# Mutants of an antibody Fv designed against a Polyporaceae GSKIP domain-containing protein

Target, the GSKIP domain-containing protein from Polyporaceae: MSSPAYQQSEPSSFTREELERALIENSYGISSFELMSSSPLKATARVVLLEGEPIIISLTSRGPSEPPVDPDLDSETVFETLEQLLQTVSPQYESAKRNALLAKLEALASDST

Starting Fv, with heavy chain (HC) and light chain (LC) each numbered sequentially: VH: QVQLQESGPGLVAPSQSLSITCTVSGFSLTLNEVNWVRQPPGKGLEWLGMINISGISKYNSALKSRLSISKDNSKSQVFLKMNSLHTDDTARYYCARSRAGPMDYWGQGTTVTVSS VL: DIVLTQSPASLSASVGETVTITCRASGNISDELAWYQQKQGKSPQLLVYYMDKLADGVPSRFSGSGSGTQYSLKINSLQPDDFGSYYCQHYYKYLYTFGGGTKLEIK

Predicted starting complex, target first:
Amino acid sequence: MSSPAYQQSEPSSFTREELERALIENSYGISSFELMSSSPLKATARVVLLEGEPIIISLTSRGPSEPPVDPDLDSETVFETLEQLLQTVSPQYESAKRNALLAKLEALASDST
Amino acid sequence: QVQLQESGPGLVAPSQSLSITCTVSGFSLTLNEVNWVRQPPGKGLEWLGMINISGISKYNSALKSRLSISKDNSKSQVFLKMNSLHTDDTARYYCARSRAGPMDYWGQGTTVTVSS
Amino acid sequence: DIVLTQSPASLSASVGETVTITCRASGNISDELAWYQQKQGKSPQLLVYYMDKLADGVPSRFSGSGSGTQYSLKINSLQPDDFGSYYCQHYYKYLYTFGGGTKLEIK
């Protein structure tokens, strides 16, 4: 079985790659994530918060947001960063990020290099 | 290629503890959850617990007091410990990967027999 | 905790028949339901997730359906390789529970 060595994401994957990178960078502050389908202008992911609640996060050129539950009644809040979104929706996020940062600093100090 | 492989003791005496190691390859434990599932002979599947990408563990409420799940991201290993074994804990034990959803890759499982 | 009640517990059918297995949840699981196939002596394999999405490589004669608390797995035109056990499982809100299983046997 051959691997398509040059096979790559479609052009719409630019927003998908950016959302994935942001989620990886914030992995200390979430339980899990899975990227969903995307379009040229919008990427989405299912994200499980540290509290256990699954949410949908969308990313467009305007920034990350949660899609409204009822688009006829609810407005969409768009954040500048995924960190701001997570800080707003996940009470445990800031302490988890802080603990992860402290653990990195402790690991570097013990490595003595 | 995603793989999971369980390694356990085979035979354990009642009242002692069980330790099983799941060694994973083809994916990172910093981006994927790992679940533990067991199956007694001739019976169905029972979810035991999981450890998420942040290193937080969740457990089956009926077994929570006896279970501990931990991992070492750098060694690509996940550990299951179960205390106070009974003969009813005889089962095949699996580890399985998930990503905010169902378990898409499973190990072959390892059989643990709890017997005097 | 949400309980999954799977029925029937066992089912006999012939090659070429169509069968349906059901899974009832004790509470709403928002379609976060999966189906697994387990052949004798093998590890479970994912068939369906999020109620009706087929896992990679799963033949289209398998289909999932349902909503709310009632879910089904349908297998059209049974093949010899389809005999074995089937489990439903929810993953709603980070709680993972399996149904009791359905053993599908050759008639």

All structures and outcomes here were computed, and no affinity measurement supports them.

## HC L31F and HC I53F

HC Leu31 in CDR-H1 packed against target Ile24 and Phe33. HC Ile53 in CDR-H2 contacted target Ser27 and Ile30 through Phe33, with a main-chain hydrogen bond to Ser31. With phenylalanine at both positions, predicted binding was weaker than for the starting design. No reliable pose emerged, perhaps because one or both rings were too bulky.

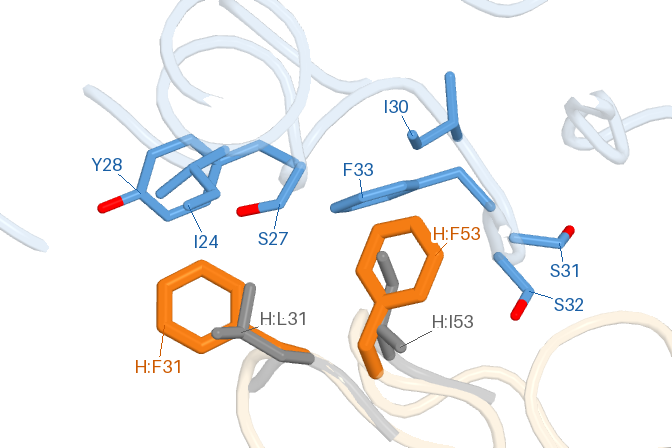
HC L31F and I53F overlaid on the earlier pose near target Ile24, Ser31 and Phe33, with old side chains gray, new ones orange and target residues blue. Throughout, dashed lines are the polar contacts of just the one model drawn; the text goes by what most predictions agree on, which may be fewer bonds.

## HC A100R and LC Y94L

HC Ala100 in CDR-H3 lay against target Ser32 and Phe33 and made backbone hydrogen bonds to Ser32 and Arg46. LC Tyr94 in CDR-L3 touched target Val48 and bonded to the Ser31 backbone. The mutant was inferior by the score and could not be placed confidently. Charge repulsion from target Arg46 or loss of the tyrosine's bond could account for this.

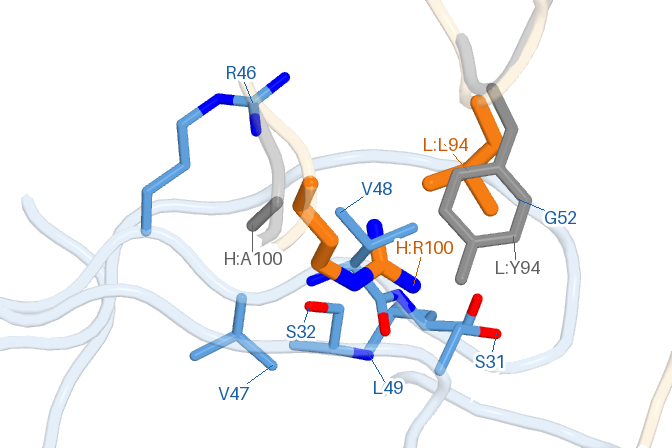
HC A100R and LC Y94L overlaid on the earlier pose near target Ser31, Arg46 and Val48.

## LC D31T and LC Y50H

Neither LC Asp31 in CDR-L1 nor LC Tyr50 in CDR-L2 contacted the target consistently. The modelled interaction got stronger, and this mutant became the running best. LC His50 bonded to target Glu34 and packed on Arg46, while LC Thr31 made no lasting contact. HC Ala100 lost its packing on target Ser32, and LC Tyr94 its contacts with Ser31. The histidine may have helped, but neither mutation was isolated here.

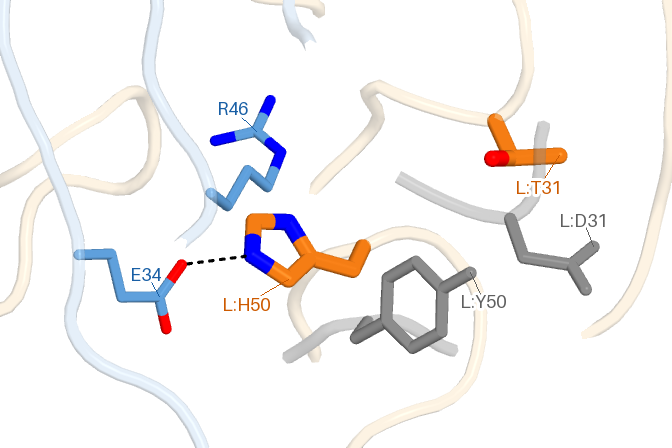
LC D31T and Y50H with target Glu34 and Arg46.

## HC I56K and LC K93Q

HC Ile56 grazed target Leu50, while LC Lys93 packed on target Gly52 and formed a salt bridge with Glu53. The pair was computed to be highly unfavorable and gave no dependable pose. Neutral glutamine cannot form that salt bridge, although the added HC lysine may also have contributed.

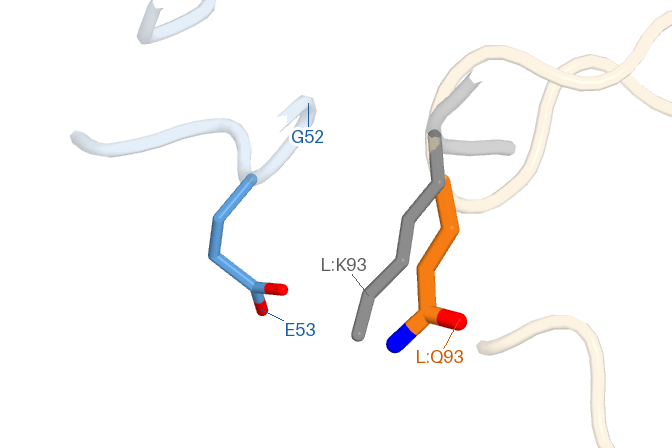
LC K93Q overlaid on the earlier pose near target Gly52 and Glu53.

## HC I53Y

HC Ile53 rested on target Ser27, Ile30, Ser31 and Ser32, keeping its main-chain bond. Tyrosine alone was expected to reduce affinity sharply. The pose became uncertain, suggesting that a large, flat ring fits poorly where the target loop meets the strand.

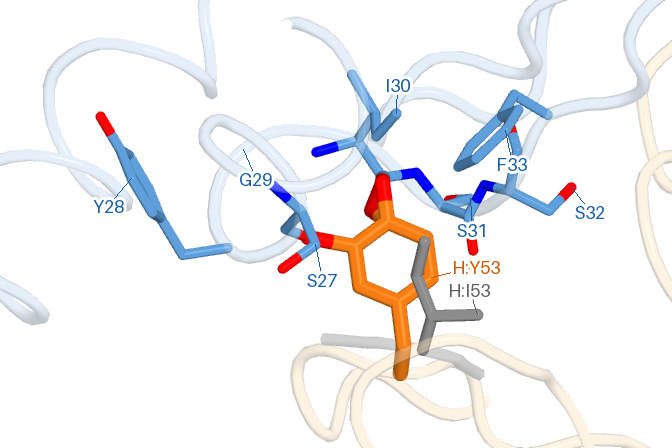
HC I53Y with target Ser27 through Phe33.

## LC Y91G

LC Tyr91 in CDR-L3 only brushed target Arg46. Glycine made predicted binding much stronger, and the mutant became the running best. LC Gly91 itself had no stable target contact, but HC Glu33 gained a hydrogen bond to target Ser31, HC Arg99 packed on Glu34, and HC Ala100 again met Ser32. LC His50 lost its bond to target Glu34. Removing a ring that offered little contact probably let neighboring loops settle against the strand.

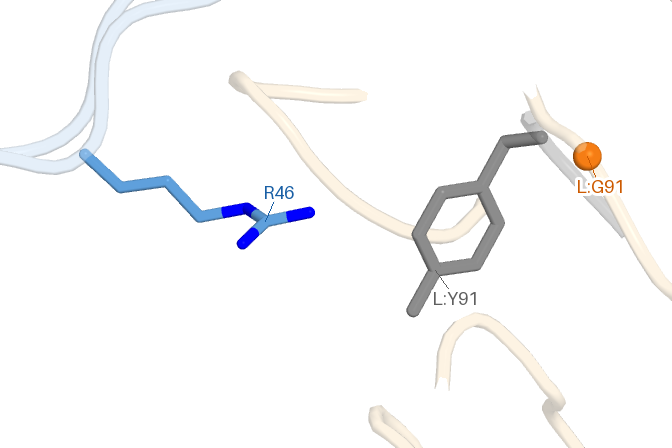
LC Y91G with target Arg46.

## HC S54E and LC Y94G

HC Ser54 touched target Tyr28. LC Tyr94 now bonded to target Ser31 and the backbone of Leu49 and Leu50, and packed along Leu50 through Gly52. The mutant was far inferior by the score, with no trustworthy pose. Loss of the well-connected tyrosine was a plausible cause, though the glutamate's effect was not separated.

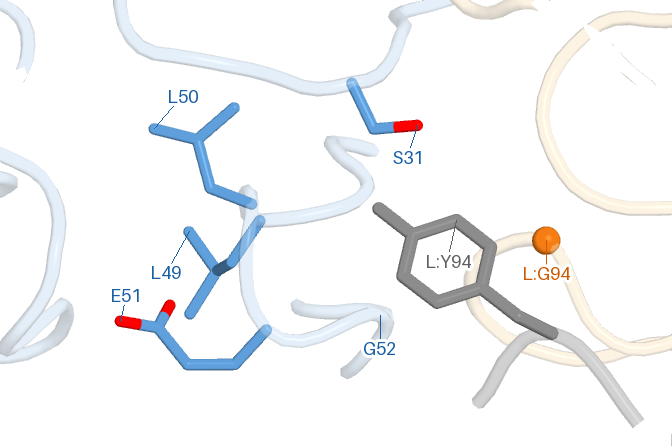
LC Y94G overlaid on the earlier pose near target Ser31 and Leu49 through Gly52.

## HC L31Y and LC Y92T

HC Leu31 contacted target Ile24 and Phe33, and LC Tyr92 bonded to target Glu53 while packing on it and Pro54. The modelled interaction got much weaker. HC Tyr31 retained only target Ile24, and LC Thr92 scarcely reached Gly52. LC Lys93 traded packing on target Gly52 for a main-chain bond. Reduced packing at either mutated site could explain the decline.

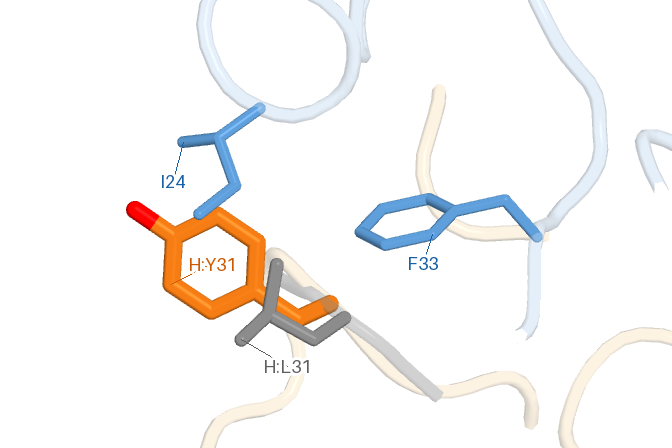
HC L31Y with target Ile24 and Phe33.

## HC N52H and LC Y94F

HC Asn52 packed on target Ser31, to which LC Tyr94 was hydrogen-bonded. Predicted binding was far weaker, and the model found no convincing pose. Phenylalanine keeps the ring but lacks the bonding hydroxyl, and histidine may have crowded target Ser31.

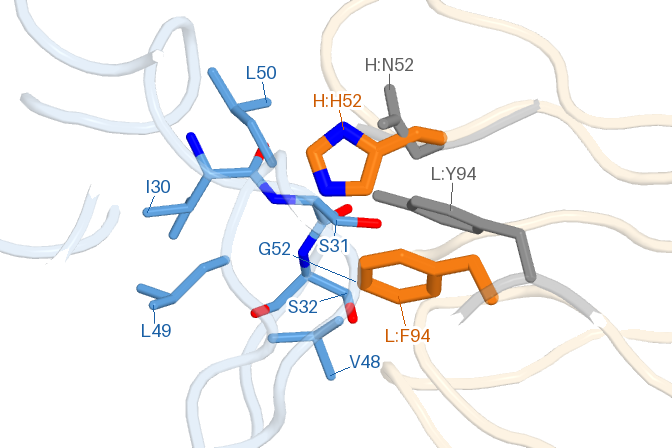
HC N52H and LC Y94F overlaid on the earlier pose near target Ser31, Leu49 and Leu50.

## HC R99Q

HC Arg99 in CDR-H3 lay against target Glu34. Glutamine was computed to be strongly unfavorable. It still packed on that glutamate, so the contacts did not explain the result; lost charge attraction was one possibility.

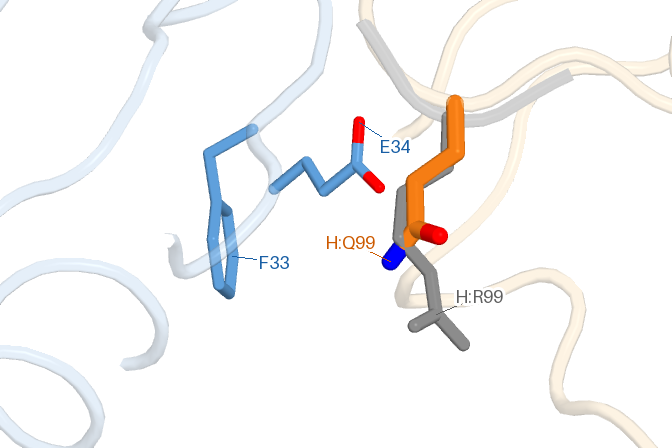
HC R99Q with target Phe33 and Glu34.

## HC I53V and LC Y92N

HC Ile53 covered target Ser27 and Ile30 through Phe33, and LC Tyr92 engaged target Glu53 and Pro54. These mutations were expected to reduce affinity greatly, and no pose was well supported. Both shortened a packing side chain, so either might have left a gap.

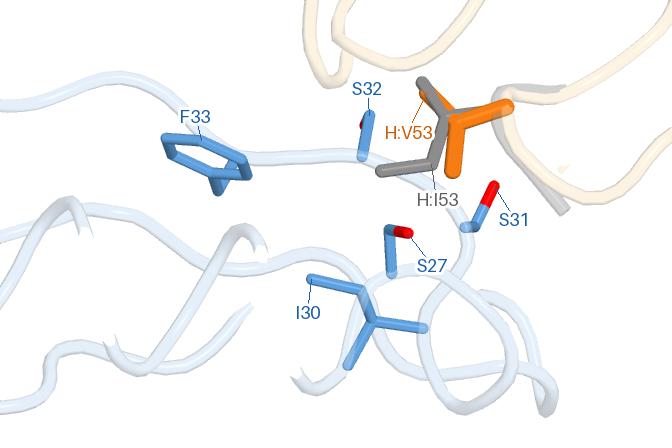
HC I53V overlaid on the earlier pose near target Ser27 and Ile30 through Phe33.

## LC H50Y

LC His50 packed on target Arg46. Restoring tyrosine left predicted binding essentially unchanged, and histidine was kept. LC Tyr50 preserved the packing and added a hydrogen bond to target Arg46. Either ring apparently served in this background, which cautions against crediting histidine alone for the earlier gain.

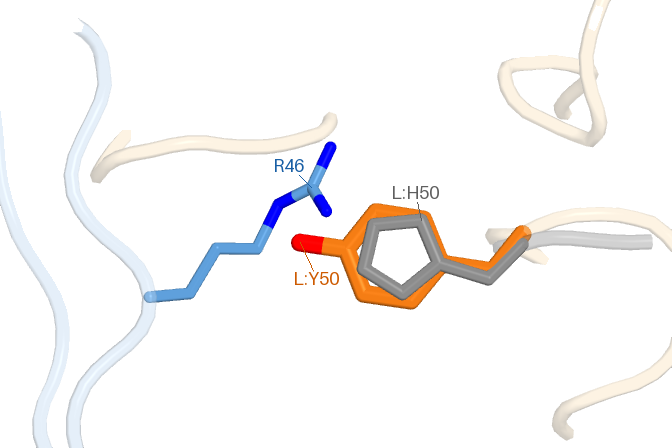
LC H50Y with target Arg46.

## HC I53Q

HC Ile53 contacted the target stretch from Ser27 to Phe33. The glutamine mutant was markedly inferior by the score and lacked a reliable pose. Together with the tyrosine result, this suggested a preference for a compact, nonpolar side chain.

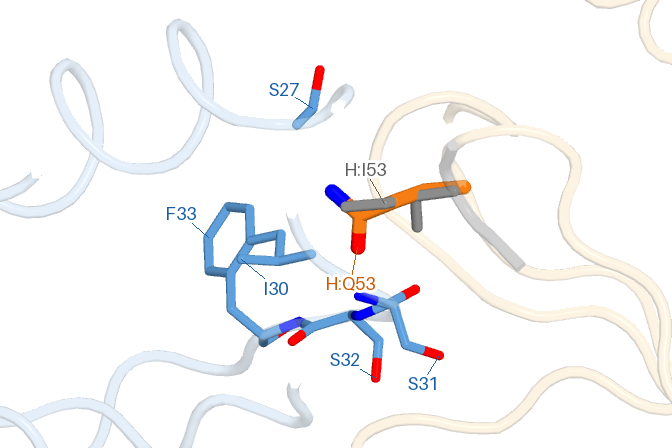
HC I53Q overlaid on the earlier pose near target Ser27 and Ile30 through Phe33.

## HC N52S and HC A100Y

HC Asn52 touched target Ser31, and HC Ala100 nestled against target Ser32, Phe33 and Arg46. The modelled interaction got far weaker, leaving the pose unresolved. Like arginine earlier, tyrosine may have been too large for HC position 100, but each was accompanied by another mutation.

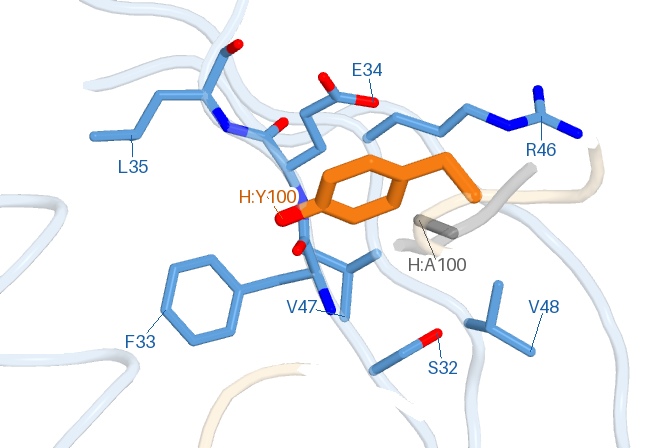
HC A100Y overlaid on the earlier pose near target Ser32, Phe33 and Arg46.

## HC R99N and LC E32D

HC Arg99 packed on target Glu34, and LC Glu32 formed a salt bridge with target Arg46. The combination was computed to be very unfavorable and yielded no confident placement. Asparagine removed a positive charge, while the shorter aspartate may not have reached its partner.

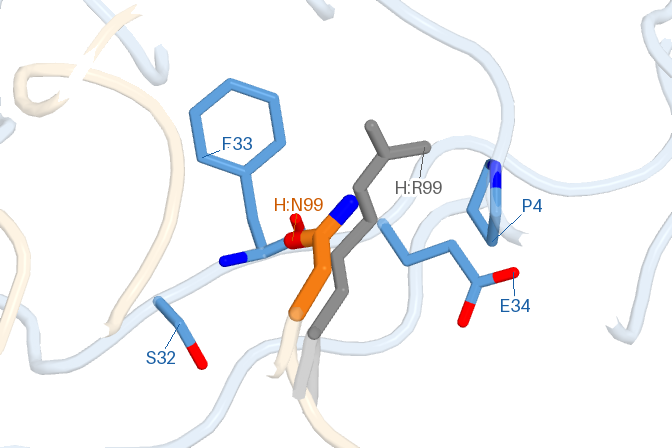
HC R99N with target Ser32, Phe33 and Glu34.

## HC T30R and HC E33I

In CDR-H1, HC Thr30 skimmed target Ser27, and HC Glu33 bonded to target Ser31 and packed on Ser32. The pair was expected to enhance affinity and was carried forward as the running best. HC Arg30 remained peripheral, and HC Ile33 kept the packing without the bond. Backbone bonding to target Ser32 passed from HC Ala100, which also lost its packing there, to HC Arg99. Avoiding a partly buried carboxylate may have helped, as may the added positive charge.

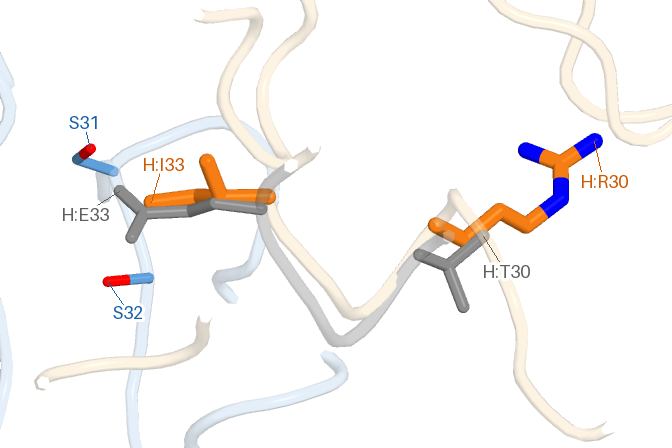
HC T30R and E33I with target Ser31 and Ser32.

## HC R99G and HC A100S

HC Arg99 packed on target Glu34 and bonded through its backbone to Ser32. HC Ala100 contacted target Phe33, Glu34 and Arg46. Predicted binding was weaker. HC Ser100 formed hydrogen bonds to target Glu34 and Arg46, and HC Arg30 gained one to Ser27, but packing by HC residue 99 and the contact with target Phe33 were lost. The added bonds apparently did not compensate.

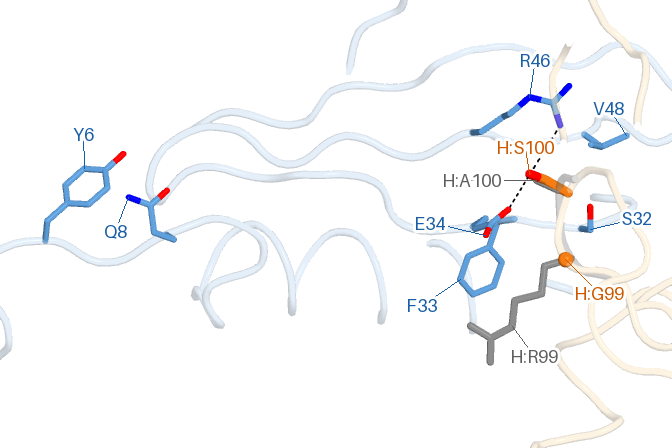
HC R99G and A100S with target Ser32, Glu34 and Arg46.

## HC R99G

Here only HC Arg99, which contacted target Ser32 and Glu34, was replaced. The mutant was inferior by the score. HC Gly99 kept the backbone bond but no longer touched target Glu34, and LC Tyr92 lost its packing on target Glu53. Glutamine, asparagine and glycine all lacked arginine's length and charge, either of which may have mattered.

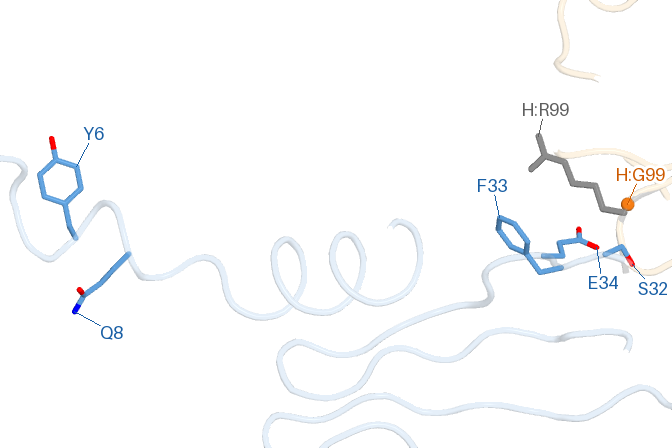
HC R99G with target Ser32, Phe33 and Glu34.

## Final design and target preferences

The overall best carried HC T30R and E33I with LC D31T, Y50H and Y91G. Its predicted binding was much stronger than that of the starting design, and its interface was modelled with moderate confidence.

Final sequence: VH: QVQLQESGPGLVAPSQSLSITCTVSGFSLRLNIVNWVRQPPGKGLEWLGMINISGISKYNSALKSRLSISKDNSKSQVFLKMNSLHTDDTARYYCARSRAGPMDYWGQGTTVTVSS VL: DIVLTQSPASLSASVGETVTITCRASGNISTELAWYQQKQGKSPQLLVYHMDKLADGVPSRFSGSGSGTQYSLKINSLQPDDFGSYYCQHGYKYLYTFGGGTKLEIK

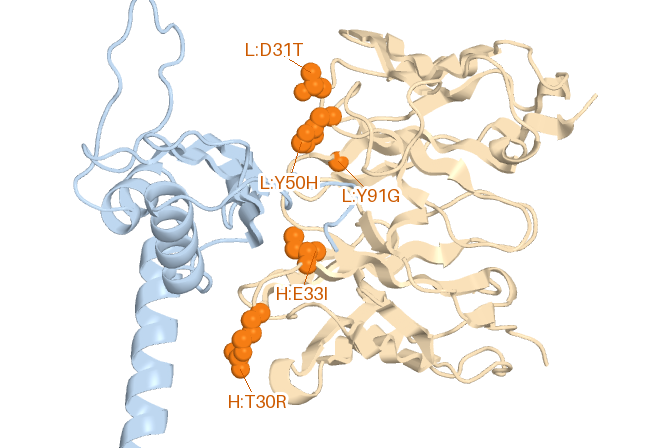
The final complex, with target pale blue, binder pale orange and side chains differing from the start as orange spheres.

The predictions favored close packing along the target's Ser31–Glu34 strand, with compact, nonpolar HC Ile53 at its start and long, cationic HC Arg99 beside Glu34. Removing the ring at LC position 91 was also favored, whereas LC position 50 accepted histidine or tyrosine.

Evidence for the other positions came from paired mutations and was less direct. It favored aliphatic HC Leu31 against target Ile24, HC Ile33 against Ser32, polar HC Asn52 at Ser31, and a small residue at HC position 100. Opposite charges paired LC Glu32 with target Arg46 and LC Lys93 with target Glu53. LC Tyr92 and Tyr94 supplied rings and hydrogen bonds along target Leu49 through Pro54.

The predictions argued against bulky residues at HC positions 31, 53 and 100, glutamine at HC position 53, neutralizing HC Arg99 or LC Lys93, and replacing LC Tyr92 or Tyr94. Extra hydrogen bonds alone did not ensure stronger predicted binding.